Engineer: The target is 7,8-dihydroneopterin aldolase from Alphaproteobacteria: MKQKIFIENFKTFASIGVYEHEKKDKQEIIINLEIILKKNKNLILDKLNNVSDYGQFRKIILNVIDFTHYNLLETLCDEIVKKIIKIDSVKKVKIKITKPKAFKDCEVSVQFSNN

The starting binder is a nanobody, numbered sequentially along its chain: QVQLVESGGGLVQAGDSLRLSCAASGRTFSTYAMGWFRQALGKEREFVAVITRLGLNTYYTDSVKGRFTISRDNAKNTVYLQMNSLKPEDTAVYYCARLLYIGVNPSDFEKNVDYWGQGTQVTVSS

Predicted starting complex, target first:
């Protein structure tokens, strides 16, 4: 059985960007995370310690965001993926981070995945 | 515009406890780390305690570990410093601070502050 976990449209604030005004204020970002789990036969036992706590992924994202200023969305994506892939139950990670106010007429996103 | 307002300071005896509070204005309080700093007369301001936005990680300067506890209530936009077993060397003006990010080294915490409170005096007598 292949199991996927999604964190969708996670809106938060981060210190990110290369411009000076971006270094002095946080801006809104939107995070979409897809996680593919390793196969786990313990799903039939309905026990939390046999299933990945998807709350931990949200906590990892916020800890990485708060750690430092990031110049590039790619760097933030990479740091989040590096932390999540270290979790034993995780097989694959895909992340997309969007700056919804990057331009008046469009949003900018970066997508990153491990292989 | 963010305002930080400290309260709870005062004059106490060595061994006593005090609880400092800091009320923060604004809708984004829960997206920032918060901290307490102090400045004794004739000394540079120093980091005391820092707490992450969710309250899951806390950092303390060595001289207050085990005696001081930082906490926050995001519903009330308030950060607290519980100070137990106070010593005369804890005498200082205590400042509430908002941090843009935490960083690797505690030596950088002050550089990452974007808003300061006005401070509250804590005086510990022998």
């Amino acid at each position: 059985m292949k199991q996927k976990i999604f964190i969708e449209n996670f809106k938060t604030f981060a210190s990110i960007g290369v411009y000076e005004h971006e270094k002095k204020d946080k801006q809104e970002i939107i995070i979409n995370l897809e996680i593919i789990l390793k196969k786990n036969k313990n799903l039939i036992l309905d026990k939390l310690n046999n299933v990945s706590d998807y709350g931990q992924f949200r906590k990892i994202i916020l800890n990485v965001i708060d750690f430092t200023h990031y110049n590039l969305l790619e760097t933030l994506c990479d740091e989040i993926v590096k932390k999540i892939i270290k979790i034993d139950s995780v097989k694959k990670v895909k992340i997309k981070i969007t700056k919804p106010k990057a331009f008046k007429d469009c949003e900018v996103s970066v997508q990153f995945s491990n292989n | 515009q963010v305002q930080l307002v400290e309260s709870g300071g005062g004059l106490v005896q060595a061994g006593d406890s005090l609880r400092l509070s800091c009320a923060a204005s604004g809708r984004t309080f829960s997206t920032y780390a918060m901290g307490w700093f102090r400045q004794a007369l004739g000394k540079e301001r120093e980091f005391v305690a820092v707490i992450t936005r969710l309250g899951l990680n806390t950092y303390y300067t060595d001289s207050v570990k085990g005696r001081f506890t930082i906490s926050r209530d995001n519903a009330k936009n308030t950060v607290y410093l519980q100070m137990n077993s106070l010593k005369p060397e804890d005498t200082a003006v205590y400042y509430c601070a908002r941090l843009l990010y935490i960083g690797v080294n505690p030596s950088d915490f002050e550089k990452n502050v974007d808003y300061w409170g006005q401070g509250t005096q804590v005086t510990v007598s022998s």

Analyst: Every structure and binding outcome here is computed, not measured.

Engineer: Do T to Y at binder position 31 and N to D at 57 sacrifice binding strength?

Analyst: No, predicted strength improves greatly, and this mutant becomes the parent sequence. In CDR1, Y31 keeps threonine's contact with target F13 and its backbone hydrogen bond to target K26, but offers a broader, aromatic surface. In CDR2, D57 grazes target K59 as well as N63. Binder R98 also gains a salt bridge to target D25. Neither replacement can be credited alone.

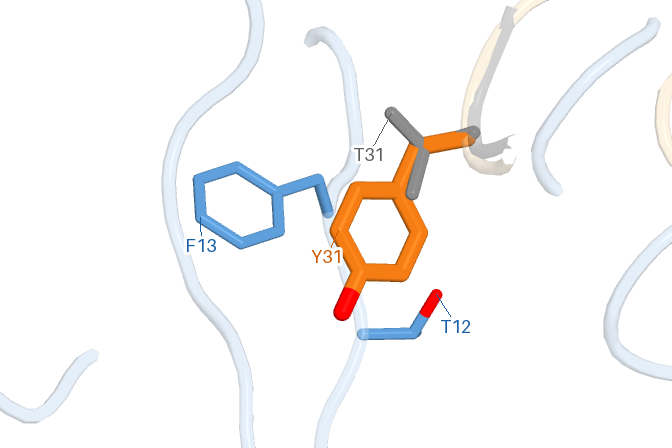
T to Y at binder position 31 beside target T12 and F13, with the old side chain gray, the new one orange and target residues blue. Dashes in these pictures mark polar contacts in a single prediction; only those that persist from model to model count as bonds in the text.

Engineer: Is the mutant with V to A at position 104 a weaker or stronger partner?

Analyst: Stronger, the prediction suggests, so A104 is carried forward. Both side chains rest against target F67. The smaller methyl group may let CDR3 settle more comfortably there, though the contacts show no difference.

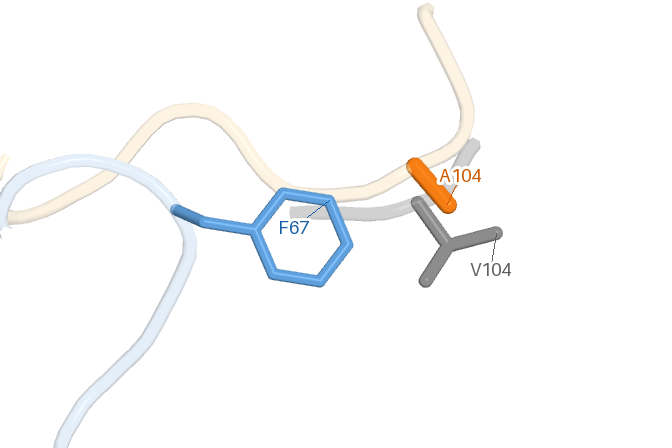
V to A at binder position 104, with target F67.

Engineer: Can Y to F at position 101 be regarded as beneficial for engaging the target?

Analyst: No, it is predicted to be inconsequential, and the parent sequence stays. Either ring lies against target F67, T68 and H69, so the hydroxyl of this CDR3 tyrosine seems dispensable.

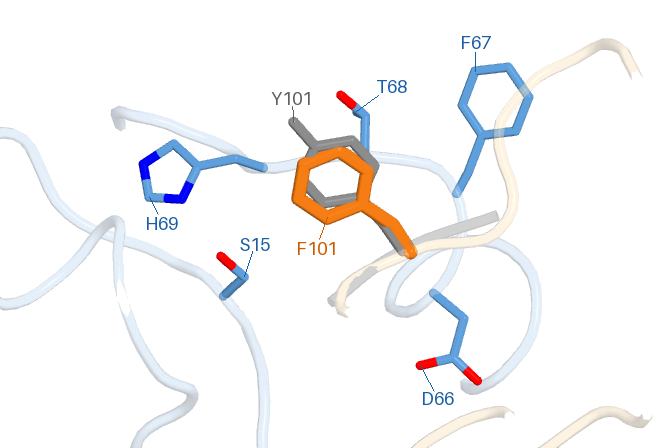
Y to F at binder position 101, with target F67, T68 and H69.

Engineer: Do L to E at position 54 and G to L at 103 cost binding strength?

Analyst: No, computed strength is preserved, and neither is adopted. E54 trades nonpolar contact with target L62 for a salt bridge to target R58. L103 keeps glycine's backbone hydrogen bond to target F67 and adds packing against F67 and T68. Gains and losses may cancel, or both changes may matter little.

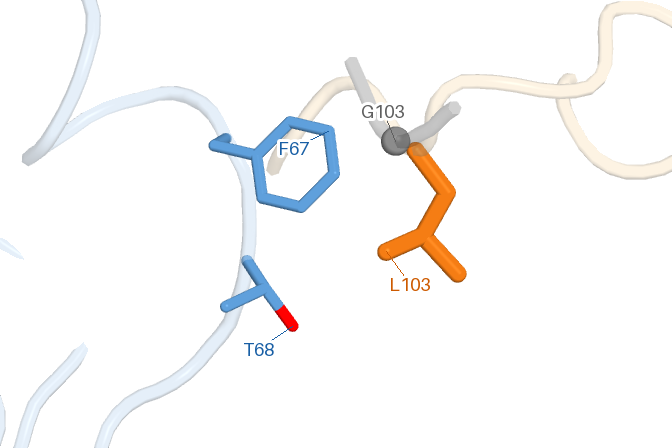
G to L at binder position 103, with target F67 and T68.

Engineer: Does Y to I at position 32 make a weaker or stronger partner?

Analyst: Weaker, as modelled, so Y32 stays. Tyrosine hydrogen-bonds to target D25 and the backbone of target K26, while also lying against that lysine. Isoleucine keeps only the packing, which suggests this polar loop favors a side chain that can do both.

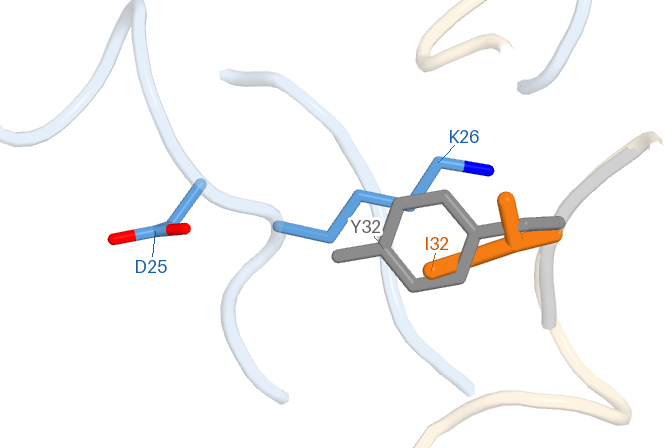
Y to I at binder position 32, with target D25 and K26.

Engineer: Are R to Q at position 53 and I to Y at 102 beneficial?

Analyst: No, the pair is predicted to be detrimental and is dropped. In CDR2, R53 hydrogen-bonds to target T12 and the F13 backbone, leans on L62 and forms a salt bridge with D66. The shorter, neutral glutamine only touches and hydrogen-bonds to D66. In CDR3, Y102 keeps the backbone bond to target D66 and adds packing on D66 and F67. Losing arginine's network is the likelier cause, though it is not isolated.

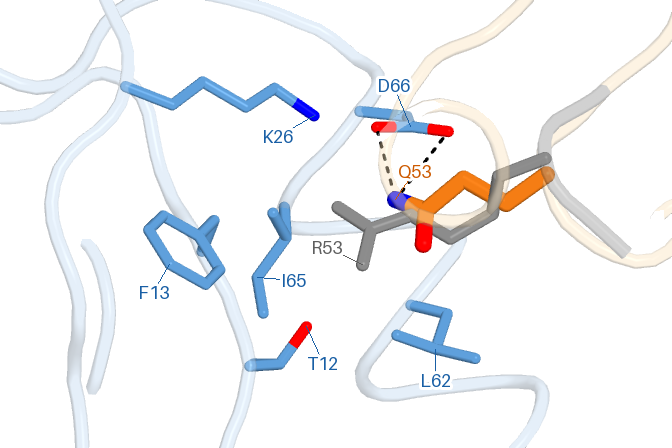
R to Q at binder position 53, with target T12, F13, L62 and D66.

Engineer: Is strength sacrificed with R to K at position 53 and L to I at 54?

Analyst: Yes, predicted strength falls sharply, and the parent sequence stands. Lysine keeps the bonds to target T12, F13 and D66 but leaves L62, which I54 still touches as leucine does. Elsewhere, despite some new hydrogen bonds, binder Y32 and R98 lose their links to target D25, and binder T28 leaves target F13. Retaining the charge is not enough in this pair, perhaps because either new shape shifts the neighboring loops.

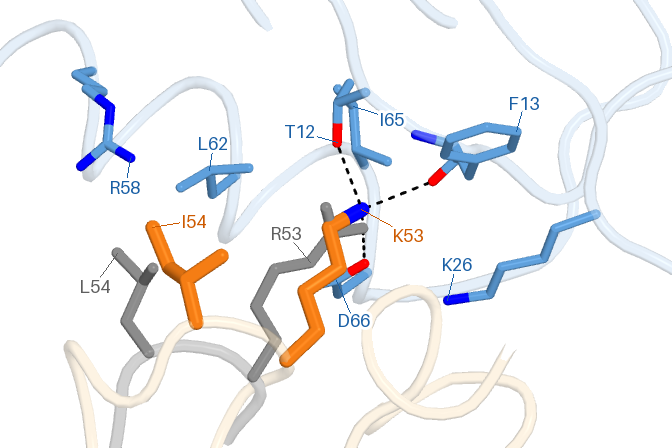
R to K at binder position 53 and L to I at 54, with target T12, F13, L62 and D66.

Engineer: With I to A at position 102 and A to Y at 104, is the mutant weaker or stronger?

Analyst: Much weaker, it appears from the prediction, so both are discarded. A102 keeps the backbone bond to target D66, and Y104 touches target F67 as alanine does. The contacts don't explain the drop. Crowding at 104 would fit the earlier preference for alanine over valine, but lost bulk at 102 could also matter.

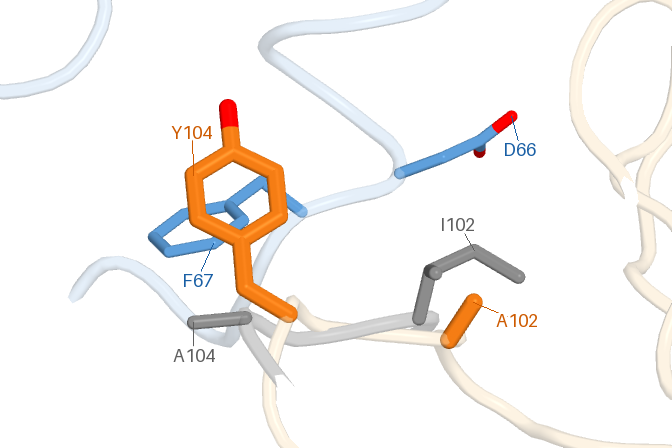
I to A at binder position 102 and A to Y at 104, with target D66 and F67.

Engineer: Can I to L at position 102 and D to N at 114 be considered beneficial?

Analyst: Yes, they are predicted to help, and both enter the parent sequence. L102 preserves the backbone bond to target D66. In CDR3, D114 sits near the like-charged target D25, whereas neutral N114 hydrogen-bonds to the backbone of target K24. Binder Y31 also reaches target T12, and binder L100 reaches S15, while Y32 lets go of D25. Relief of repulsion is plausible, but leucine may contribute.

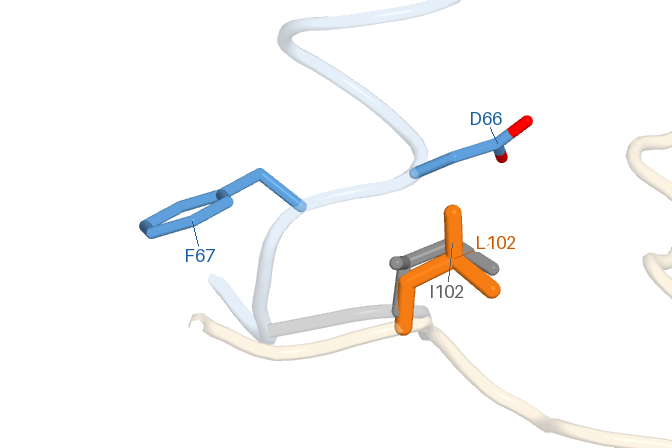
I to L at binder position 102, with target D66 and F67.

Engineer: Does Y to D at position 115 sacrifice strength?

Analyst: No, computed strength holds about level, and Y115 remains. This CDR3 tyrosine only brushes target D25, and aspartate makes no lasting contact, so little seems at stake. Binder Y32 switches its hydrogen bond from the target's K26 backbone to D25.

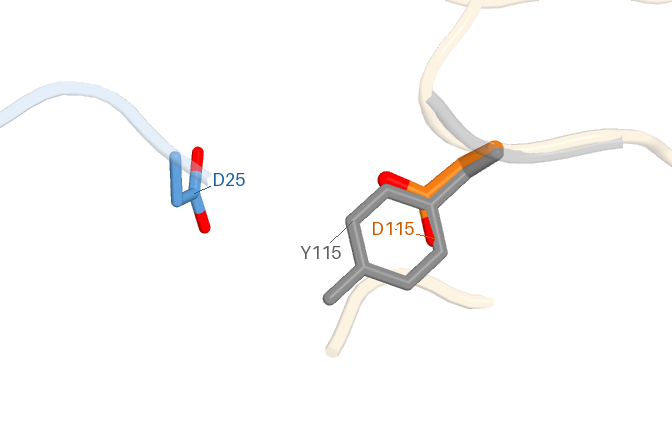
Y to D at binder position 115, with target D25.

Engineer: Do Y to H at position 31 and N to K at 114 give a weaker or stronger partner?

Analyst: A far weaker one is predicted, and neither is kept. The smaller H31 ring holds target F13 but loses T12. K114 retains the bond to the target's K24 backbone, yet brings positive charge to a lysine-rich stretch. Binder R98 loses its salt bridge to target D25, and binder T28 comes off F13. Either replacement could be responsible.

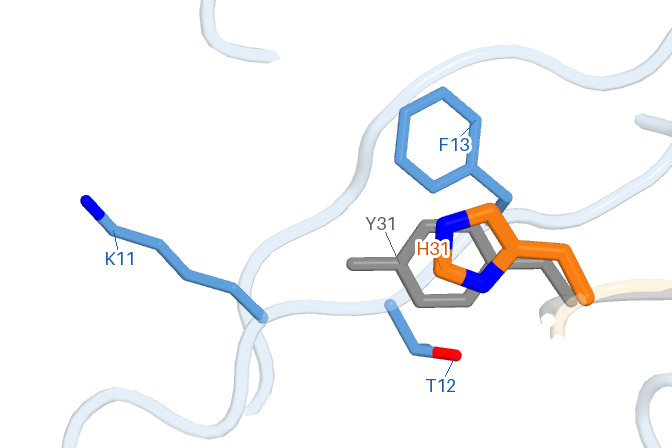
Y to H at binder position 31, with target K11, T12 and F13.

Engineer: Is A to G at position 104 beneficial for engagement?

Analyst: No, it makes little predicted difference, so alanine stays. Glycine scarcely reaches target F67, suggesting that avoiding bulk here matters more than the methyl group's contact.

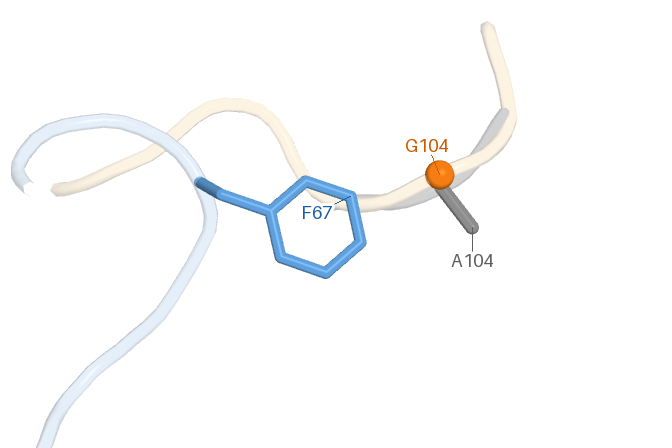
A to G at binder position 104, with target F67.

Engineer: Do Y to Q at position 31 and Y to F at 115 give up binding strength?

Analyst: No, modelled strength is preserved, and the parent sequence is unchanged. Q31 still rests on target F13 and replaces packing against T12 with hydrogen bonds to T12 and the F13 backbone. F115 loses the faint touch on target D25. Polar bonds apparently can stand in for a ring at 31.

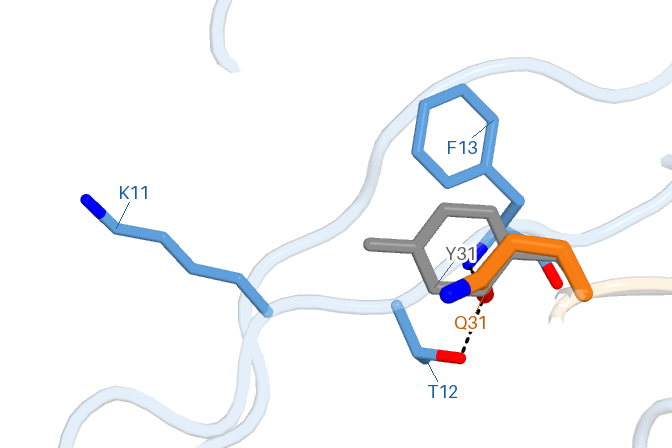
Y to Q at binder position 31, with target K11, T12 and F13.

Engineer: Is the mutant with T to L at position 28 and Y to W at 32 weaker or stronger?

Analyst: Weaker, by prediction, so it is set aside. In CDR1, L28 touches target F13 just as threonine does. W32 lies against target K26 but loses the hydrogen bond to its backbone. That echoes isoleucine at 32 and points to tyrosine's hydroxyl, although L28 may share the cost.

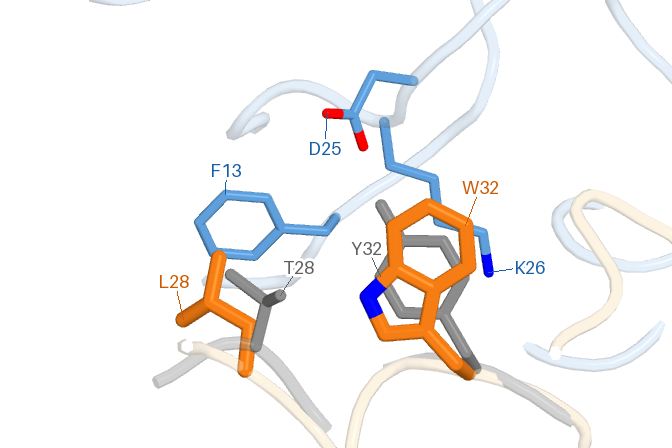
Y to W at binder position 32 and T to L at 28, with target F13, D25 and K26.

Engineer: Can Y to L at position 31 and L to I at 54 be regarded as beneficial?

Analyst: No, they are predicted to be strongly detrimental, and neither is retained. L31 keeps target F13 but loses T12, while I54 still meets target L62. Binder T28 leaves F13, and binder Y32 and N114 lose their bonds to the target backbone. Both mutants carrying I54 fare much worse, but it never appears alone.

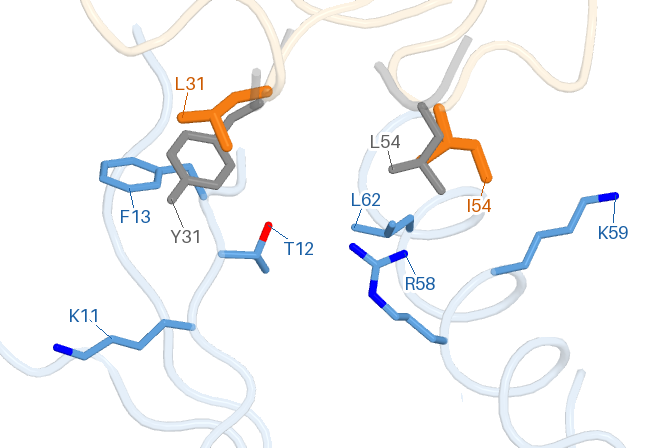
Y to L at binder position 31 and L to I at 54, with target T12, F13 and L62.

Engineer: Which design is best overall?

Analyst: The parent sequence with Y31, D57, L102, A104 and N114, predicted to bind far better than the start, with a confidently modelled interface: QVQLVESGGGLVQAGDSLRLSCAASGRTFSYYAMGWFRQALGKEREFVAVITRLGLDTYYTDSVKGRFTISRDNAKNTVYLQMNSLKPEDTAVYYCARLLYLGANPSDFEKNVNYWGQGTQVTVSS

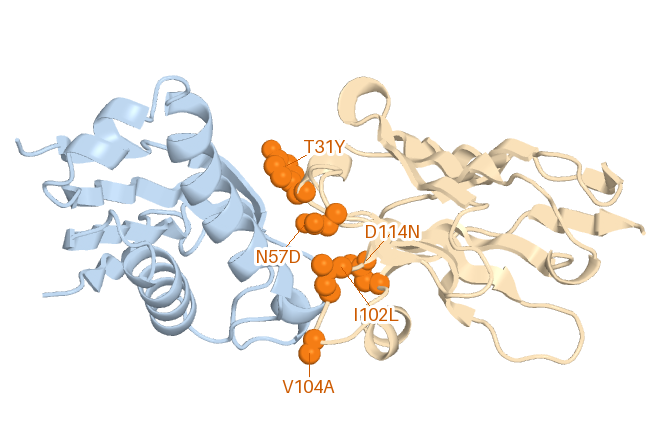
The final complex, with the target pale blue, the binder pale orange and side chains that differ from the start as orange spheres.

Engineer: What does this target want from a binder?

Analyst: The predictions favor a residue at binder position 31 that engages both target T12 and F13, as tyrosine or glutamine does, and an arginine at 53 spanning T12, F13, L62 and D66. At the target's K24 to K26 loop, they favor tyrosine at 32, a salt bridge from R98 and neutral asparagine at 114. Along target D66 to H69, they favor a ring at 101, backbone hydrogen bonds from L102 and G103, and a very small side chain at 104.

They argue against bulk at 104 and losing the hydroxyl at 32. On the evidence of paired replacements only, they also discourage histidine or leucine at 31, replacing R53, isoleucine at 54 and either charge at 114.